The target is the carrier domain of notE, a nonribosomal peptide synthetase from Aspergillus sp. Its site is a mostly helical surface, with a hydrophobic patch bordered by arginines.

Target sequence: PVSRGPELRLQSIWADLLRIPCDDIGSDDTFLLHGGDSVAAMRMVALARRADFTFRVTDVLSNCTLSELARCTGEEP

Starting minibinder, 71 residues: NNNGEEREQADTAEVFRDHLDEMERKARAGEGLRRLRIFARMPLGGLFRRFPELKERAIEVKRLVRAALAQ

Here is the predicted structure of the unmutated complex.
Amino acid sequence: PVSRGPELRLQSIWADLLRIPCDDIGSDDTFLLHGGDSVAAMRMVALARRADFTFRVTDVLSNCTLSELARCTGEEP
Amino acid sequence: NNNGEEREQADTAEVFRDHLDEMERKARAGEGLRRLRIFARMPLGGLFRRFPELKERAIEVKRLVRAALAQ
Repeated sequence: PVSRGPELRLQSIWADLLRIPCDDIGSDDTFLLHGGDSVAAMRMVALARRADFTFRVTDVLSNCTLSELARCTGEEP
Repeated sequence: NNNGEEREQADTAEVFRDHLDEMERKARAGEGLRRLRIFARMPLGGLFRRFPELKERAIEVKRLVRAALAQ
């Protein structure tokens, strides 16, 4: 099980960026499932860096799930 | 709060620059082929419009990645 805080924080970033309700974003969803593209992926990584996430653009575009990305925090990748 | 939008755009440009630097490093080292393939398939047109100052850099990195993947 992943930490609730980081996953909820990342969920909020996705919801705001993609303009969809948080409740529509599940732990096993990918960014691309919700219509993310290259520009949106860059923006997402930029916003996530402010929240101490360390995942890379290629992680976002590689079908990593919300829960998987949420595990990429200030600790080593 | 136009400063928020300018800061977000600057932060996004930094992410793009860091991404290009990572891809170049991996391409030159022959490492990270999975990530290089993801980069090679990534559409760049929208990014060129948003960040024209990085266009020449991105084109050069794309050439390096393509060459690395052709090996």

All structures and binding outcomes here are computed, not measured in experiments.

The binder's first helix lays Thr12, Val15, Phe16 and His19 against target Met42, while its Glu8, Asp11, Asp18 and Glu22 pair with target Arg43, Arg50, Arg49 and Arg56, respectively. Its second helix, the following loop and its third helix complete the interface. This design is the first running best, and every edit is to the binder.

## Round 1

What do Arg7→Gln, Phe16→Leu and Leu47→Met do together?

Result: A large predicted loss. Binder Phe16 and Leu47 both rest on target Met42, and the variant has no reliable placement. Disturbed packing may outweigh any relief from removing Arg7's charge near target Arg50.

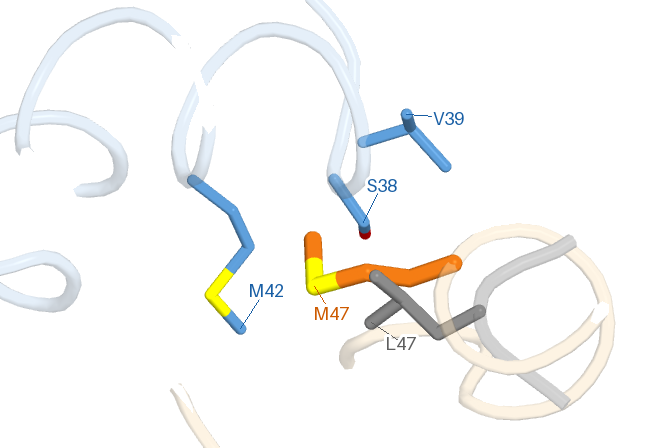
Leu47→Met overlaid on the earlier pose, with the old side chain gray, the new orange, and target Ser38, Val39 and Met42 blue. Each close-up shows one of several predicted models, with close polar atoms joined by dashes; the text goes by what most predictions agree on, which may be fewer bonds.

## Round 2

How does the design take Phe16→Ile, Asp18→Glu and Glu22→Asn?

Result: Computed binding goes down sharply, leaving no dependable bound structure. Glu18 keeps its charge, so likelier causes are losing the ring against target Met42 and the acid paired with target Arg56.

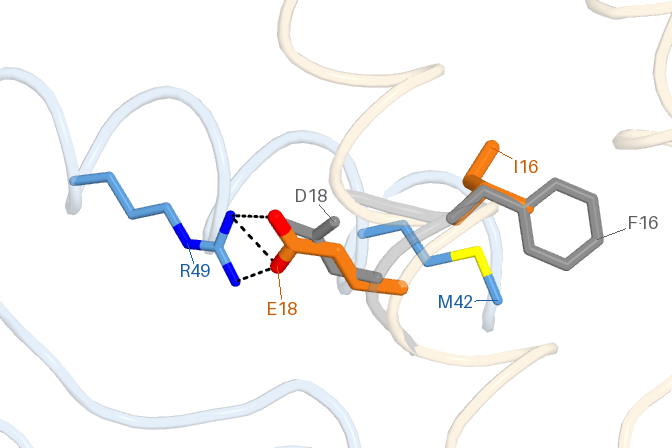
Phe16→Ile and Asp18→Glu with target Met42 and Arg49.

## Round 3

What comes of adding aromatic rings through Glu8→Phe and Leu47→Phe?

Result: The variant is far inferior by the score, and its position is uncertain. Phenylalanine cannot replace Glu8's salt bridge to target Arg43, and at binder position 47 it may crowd target Val39 and Met42.

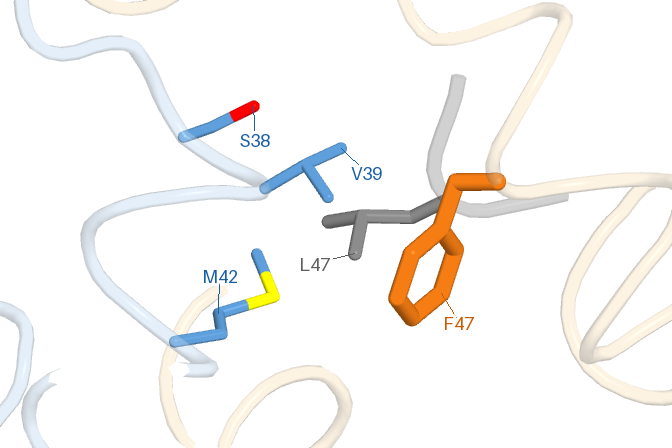
Leu47→Phe beside target Ser38, Val39 and Met42.

## Round 4

Do Val15→Thr, Arg35→Asn and Pro43→Phe help or hurt?

Result: They bring a large predicted loss and no clear binding mode. Threonine adds polarity where Val15 meets target Met42, Val45, Ala46 and Arg49. Arg35's charge, paired with target Asp59, also goes, as does the loop proline whose backbone bonds to target Ser38. Any of these could matter.

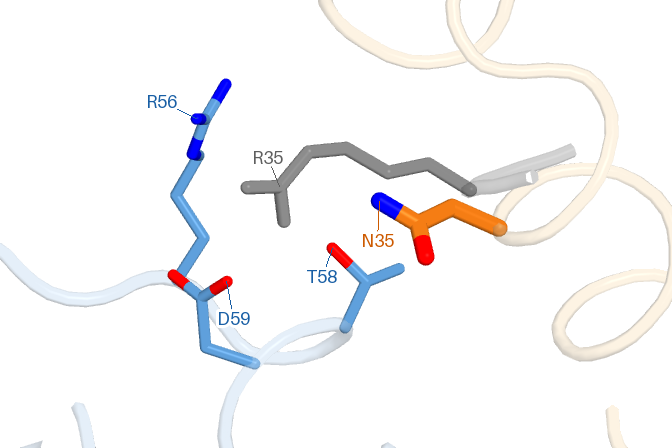
Arg35→Asn overlaid on the earlier pose, with target Arg56, Thr58 and Asp59.

## Round 5

What follows from Phe16→Leu and Met23→Pro in the first helix?

Result: Computed binding goes down steeply, with no settled docking. Proline may break the helix where Met23 contacts target Thr58, and leucine offers target Met42 less surface than Phe16 does.

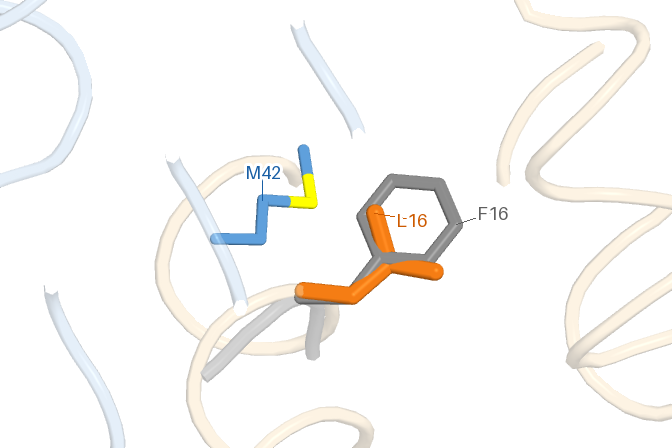
Phe16→Leu with target Met42.

## Round 6

How do Glu8→Val, Val15→Pro and Ile38→Leu fare?

Result: The predicted loss is large, and the binder cannot be placed reliably. The acid facing target Arg43 disappears, and proline probably distorts the first helix. These changes obscure the effect of Leu38, at a position facing target Thr58, Leu61 and Ser62.

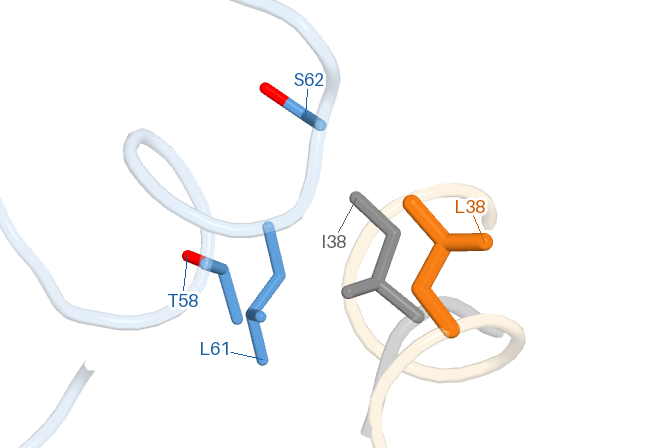
Ile38→Leu overlaid on the earlier pose, with target Thr58, Leu61 and Ser62.

## Round 7

What happens when Lys26→Asn and Arg35→Leu remove positive charges?

Result: This design is far inferior by the score and lacks a trustworthy pose. Both original residues lie near like-charged target Arg56, but Arg35 also bonds to target Thr58 and Asp59, which leucine's side chain cannot do.

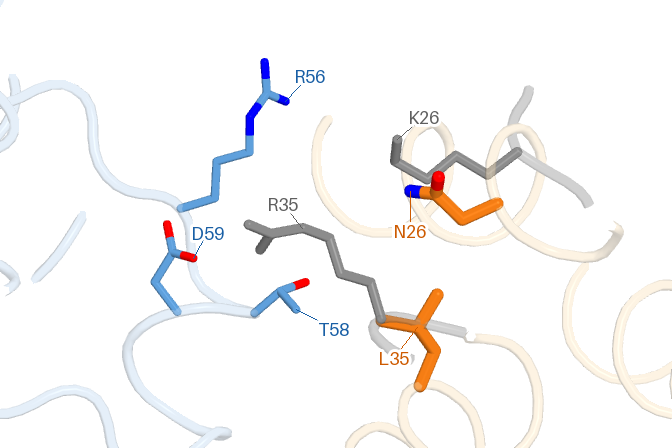
Arg35→Leu and Lys26→Asn with target Arg56, Thr58 and Asp59.

## Round 8

Where do Asp11→Glu, Lys26→Asp and Leu33→Arg lead?

Result: To a predicted gain and a new running best. Glu11 keeps the salt bridge to target Arg50, while Asp26 and Arg33 make no lasting target contact. Binder Glu22 now leans on target Arg56, though binder Arg35 loses its bonds to target Thr58 and Asp59. Removing Lys26's repulsion with that arginine may help, but no edit is isolated.

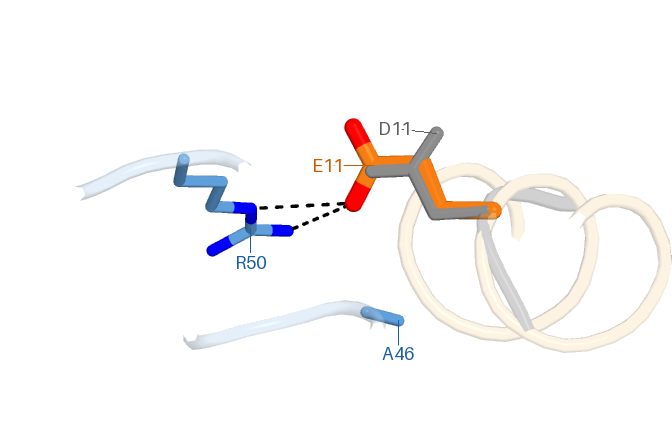
Asp11→Glu with target Ala46 and Arg50.

## Round 9

What do the glutamines of Glu14→Gln and Ile38→Gln bring?

Result: Computed binding goes up, and both edits carry forward. Position 14 only grazes target Arg49 before and after. In the second helix, Gln38 keeps isoleucine's contact with target Leu61 and adds hydrogen bonds to the target backbone at Thr58 and Leu61, a plausible source of the gain.

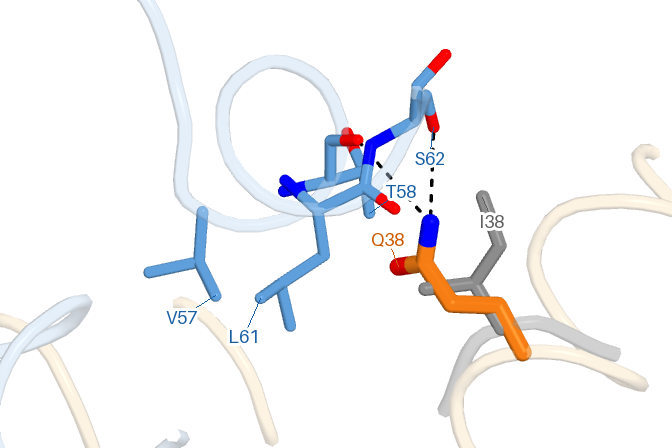
Ile38→Gln with target Val57, Thr58, Leu61 and Ser62.

## Round 10

How do Arg7→Gln and Leu47→Glu compare with the running best?

Result: They are far inferior by the score. Position 7 still just brushes target Arg50. Glu47 retains leucine's contact with target Val39 but not Met42, suggesting that charge suits this hydrophobic spot poorly. Binder Gln38 also loses its bond to target Thr58.

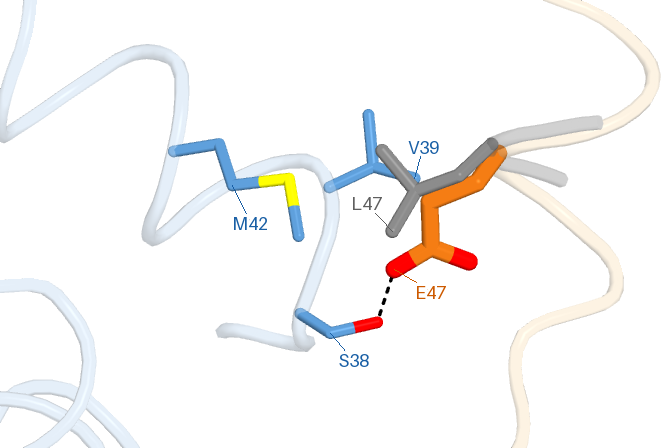
Leu47→Glu beside target Ser38, Val39 and Met42.

## Round 11

What is the effect of Gly4→Leu, Val15→Trp and Glu22→His?

Result: A large predicted loss, with no well-defined complex. Gly4 hardly reaches target Arg50, so the other edits are likelier causes. Tryptophan may overfill valine's space, and histidine lacks the negative charge that pairs with target Arg56.

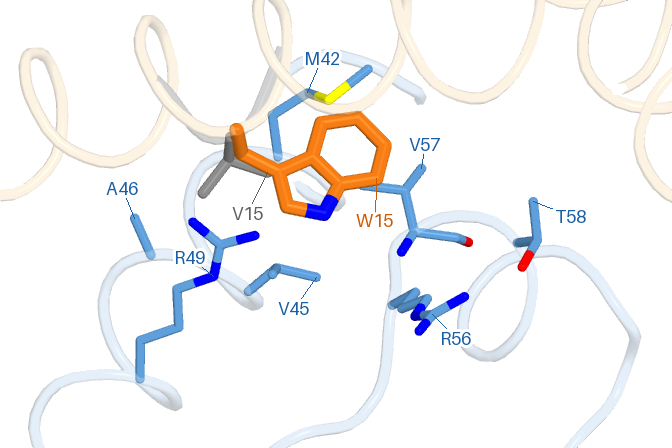
Val15→Trp overlaid on the earlier pose, with target residues including Met42, Val45, Ala46 and Arg49.

## Round 12

Which way do Glu11→Gln, Glu22→Asp and Leu47→Tyr move the design?

Result: Computed binding goes down markedly, and the pose becomes uncertain. The partner of target Arg50 is neutralized, that of target Arg56 is shortened, and a bulky ring replaces the leucine on target Val39 and Met42. Their effects cannot be separated.

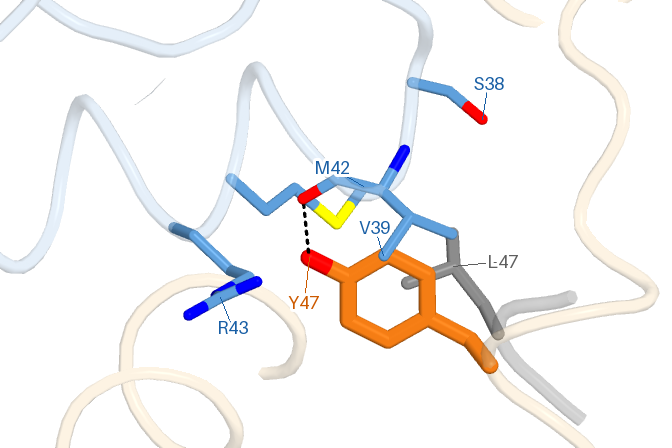
Leu47→Tyr with target Ser38, Val39, Met42 and Arg43.

## Round 13

What about His19→Leu and Lys62→Arg, with the reversion Gln38→Ile?

Result: The variant is superior by the score and becomes the running best. Leu19 keeps histidine's contact with target Val57 and adds target Met42, which the binder's own Met42 stops touching. Ile38 trades glutamine's hydrogen bonds for packing across target Thr58, Leu61 and Ser62, and binder Arg35 regains its hold on target Arg56, Thr58 and Asp59. Binder position 62 still has no steady partner. Better hydrophobic coverage may contribute, though the credit is shared.

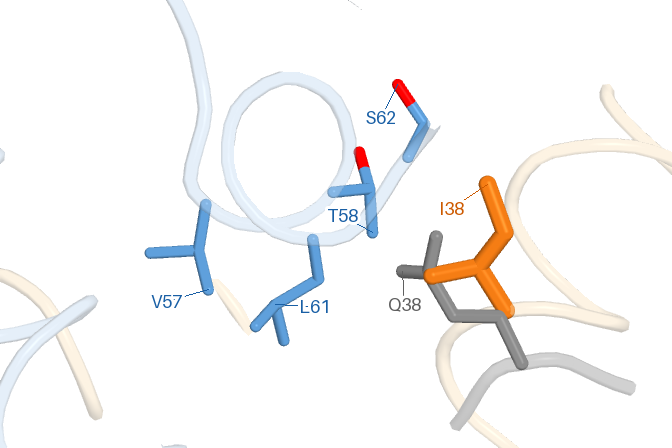
Gln38→Ile with target Val57, Thr58, Leu61 and Ser62.

## Round 14

How does the binder respond to Val15→Ala, Arg34→Pro and Met42→Phe?

Result: With a large predicted loss. Ala15 only skims target Met42 and Arg49, giving up valine's broad packing, and Pro34 drops a hydrogen bond to target Ser62. Phe42 still meets target Ser38 and Leu61, but binder Pro43 loses its backbone bond to that serine.

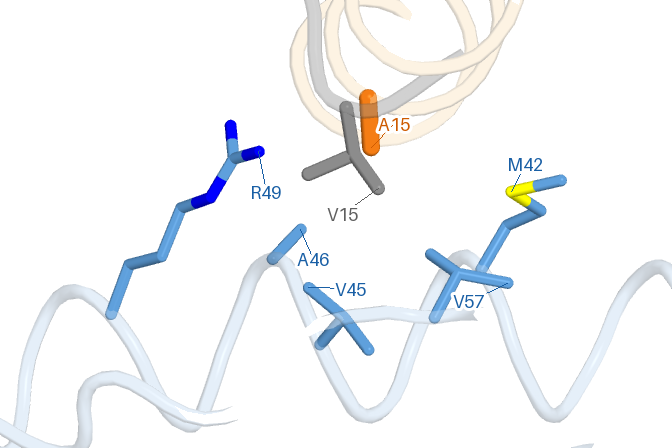
Val15→Ala with target Met42, Val45, Ala46, Arg49 and Val57.

## Round 15

What do Thr12→Arg and Val15→Asn do in the first helix?

Result: Computed binding goes far down, without a credible bound arrangement. Thr12 sits against target Met42 and Arg43, where arginine could bring crowding and repulsion. Polar Asn15 probably suits the hydrophobic patch poorly.

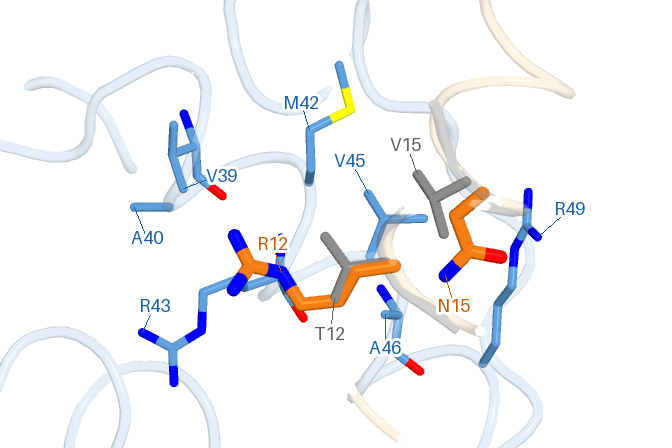
Val15→Asn and Thr12→Arg overlaid on the earlier pose, with target residues including Met42, Arg43, Val45 and Ala46.

## Round 16

Are Val15→Arg, Glu22→Asp and Leu47→Met an improvement?

Result: No, the variant is far inferior by the score, and its placement is unresolved. Arginine is probably too long and too charged for valine's niche beside target Arg49. Shortening the partner of target Arg56 and replacing the leucine on target Val39 may add to the cost.

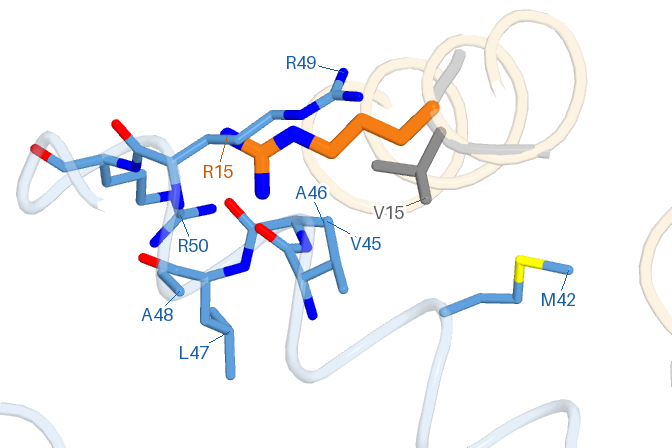
Val15→Arg overlaid on the earlier pose, with target residues including Met42, Val45, Ala46 and Arg49.

## Round 17

What changes with Glu8→Asp and Met42→Tyr?

Result: There is a predicted loss. Asp8 keeps the salt bridge to target Arg43 and adds one to target Arg50, while Tyr42 preserves contact with target Ser38 and Leu61. Binder Pro43 again loses its backbone bond to that serine, as in round 14, so a ring at position 42 may displace the loop.

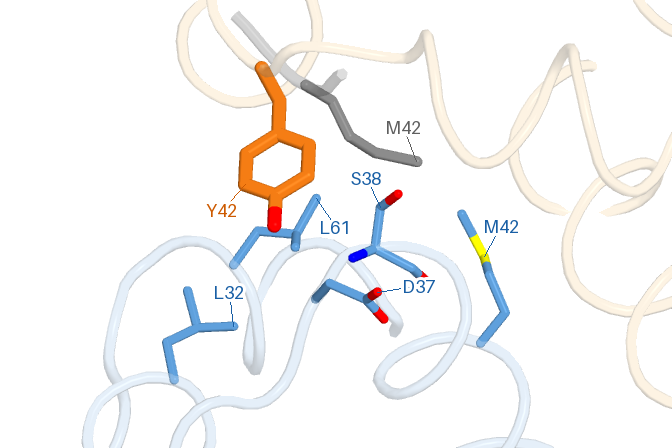
Met42→Tyr with target Leu32, Asp37, Ser38, Met42 and Leu61.

## What the predictions favor

The overall best comes from round 13 and is far superior to the start by the score. It carries Asp11→Glu, Glu14→Gln, His19→Leu, Lys26→Asp, Leu33→Arg and Lys62→Arg, and its interface is modelled with confidence.

Final sequence: NNNGEEREQAETAQVFRDLLDEMERDARAGEGRRRLRIFARMPLGGLFRRFPELKERAIEVRRLVRAALAQ

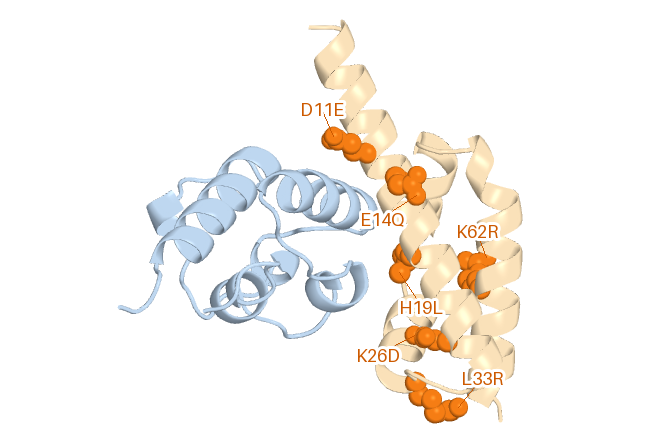
The final complex, with the target pale blue, the binder pale orange and side chains that differ from the start as orange spheres.

The predictions favor a snug, largely hydrophobic cover over target Met42, made by binder Thr12, Val15, Phe16, Leu19 and Leu47. Around it, acids at binder positions 8, 11, 18 and 22 answer the target's arginines. In the second helix, Ile38 packs along target Thr58, Leu61 and Ser62, although glutamine also serves. Binder Arg34 bonds to target Ser62, and binder Arg35 to target Thr58 and Asp59. Methionine at binder position 42 appears to preserve the loop's bond to target Ser38.

The predictions disfavor replacing binder Val15, Phe16, Glu22, Arg35 or Leu47, putting proline in the contacting helices, and placing a ring at binder position 42. Because every round combines edits, these preferences are inferences rather than isolated effects.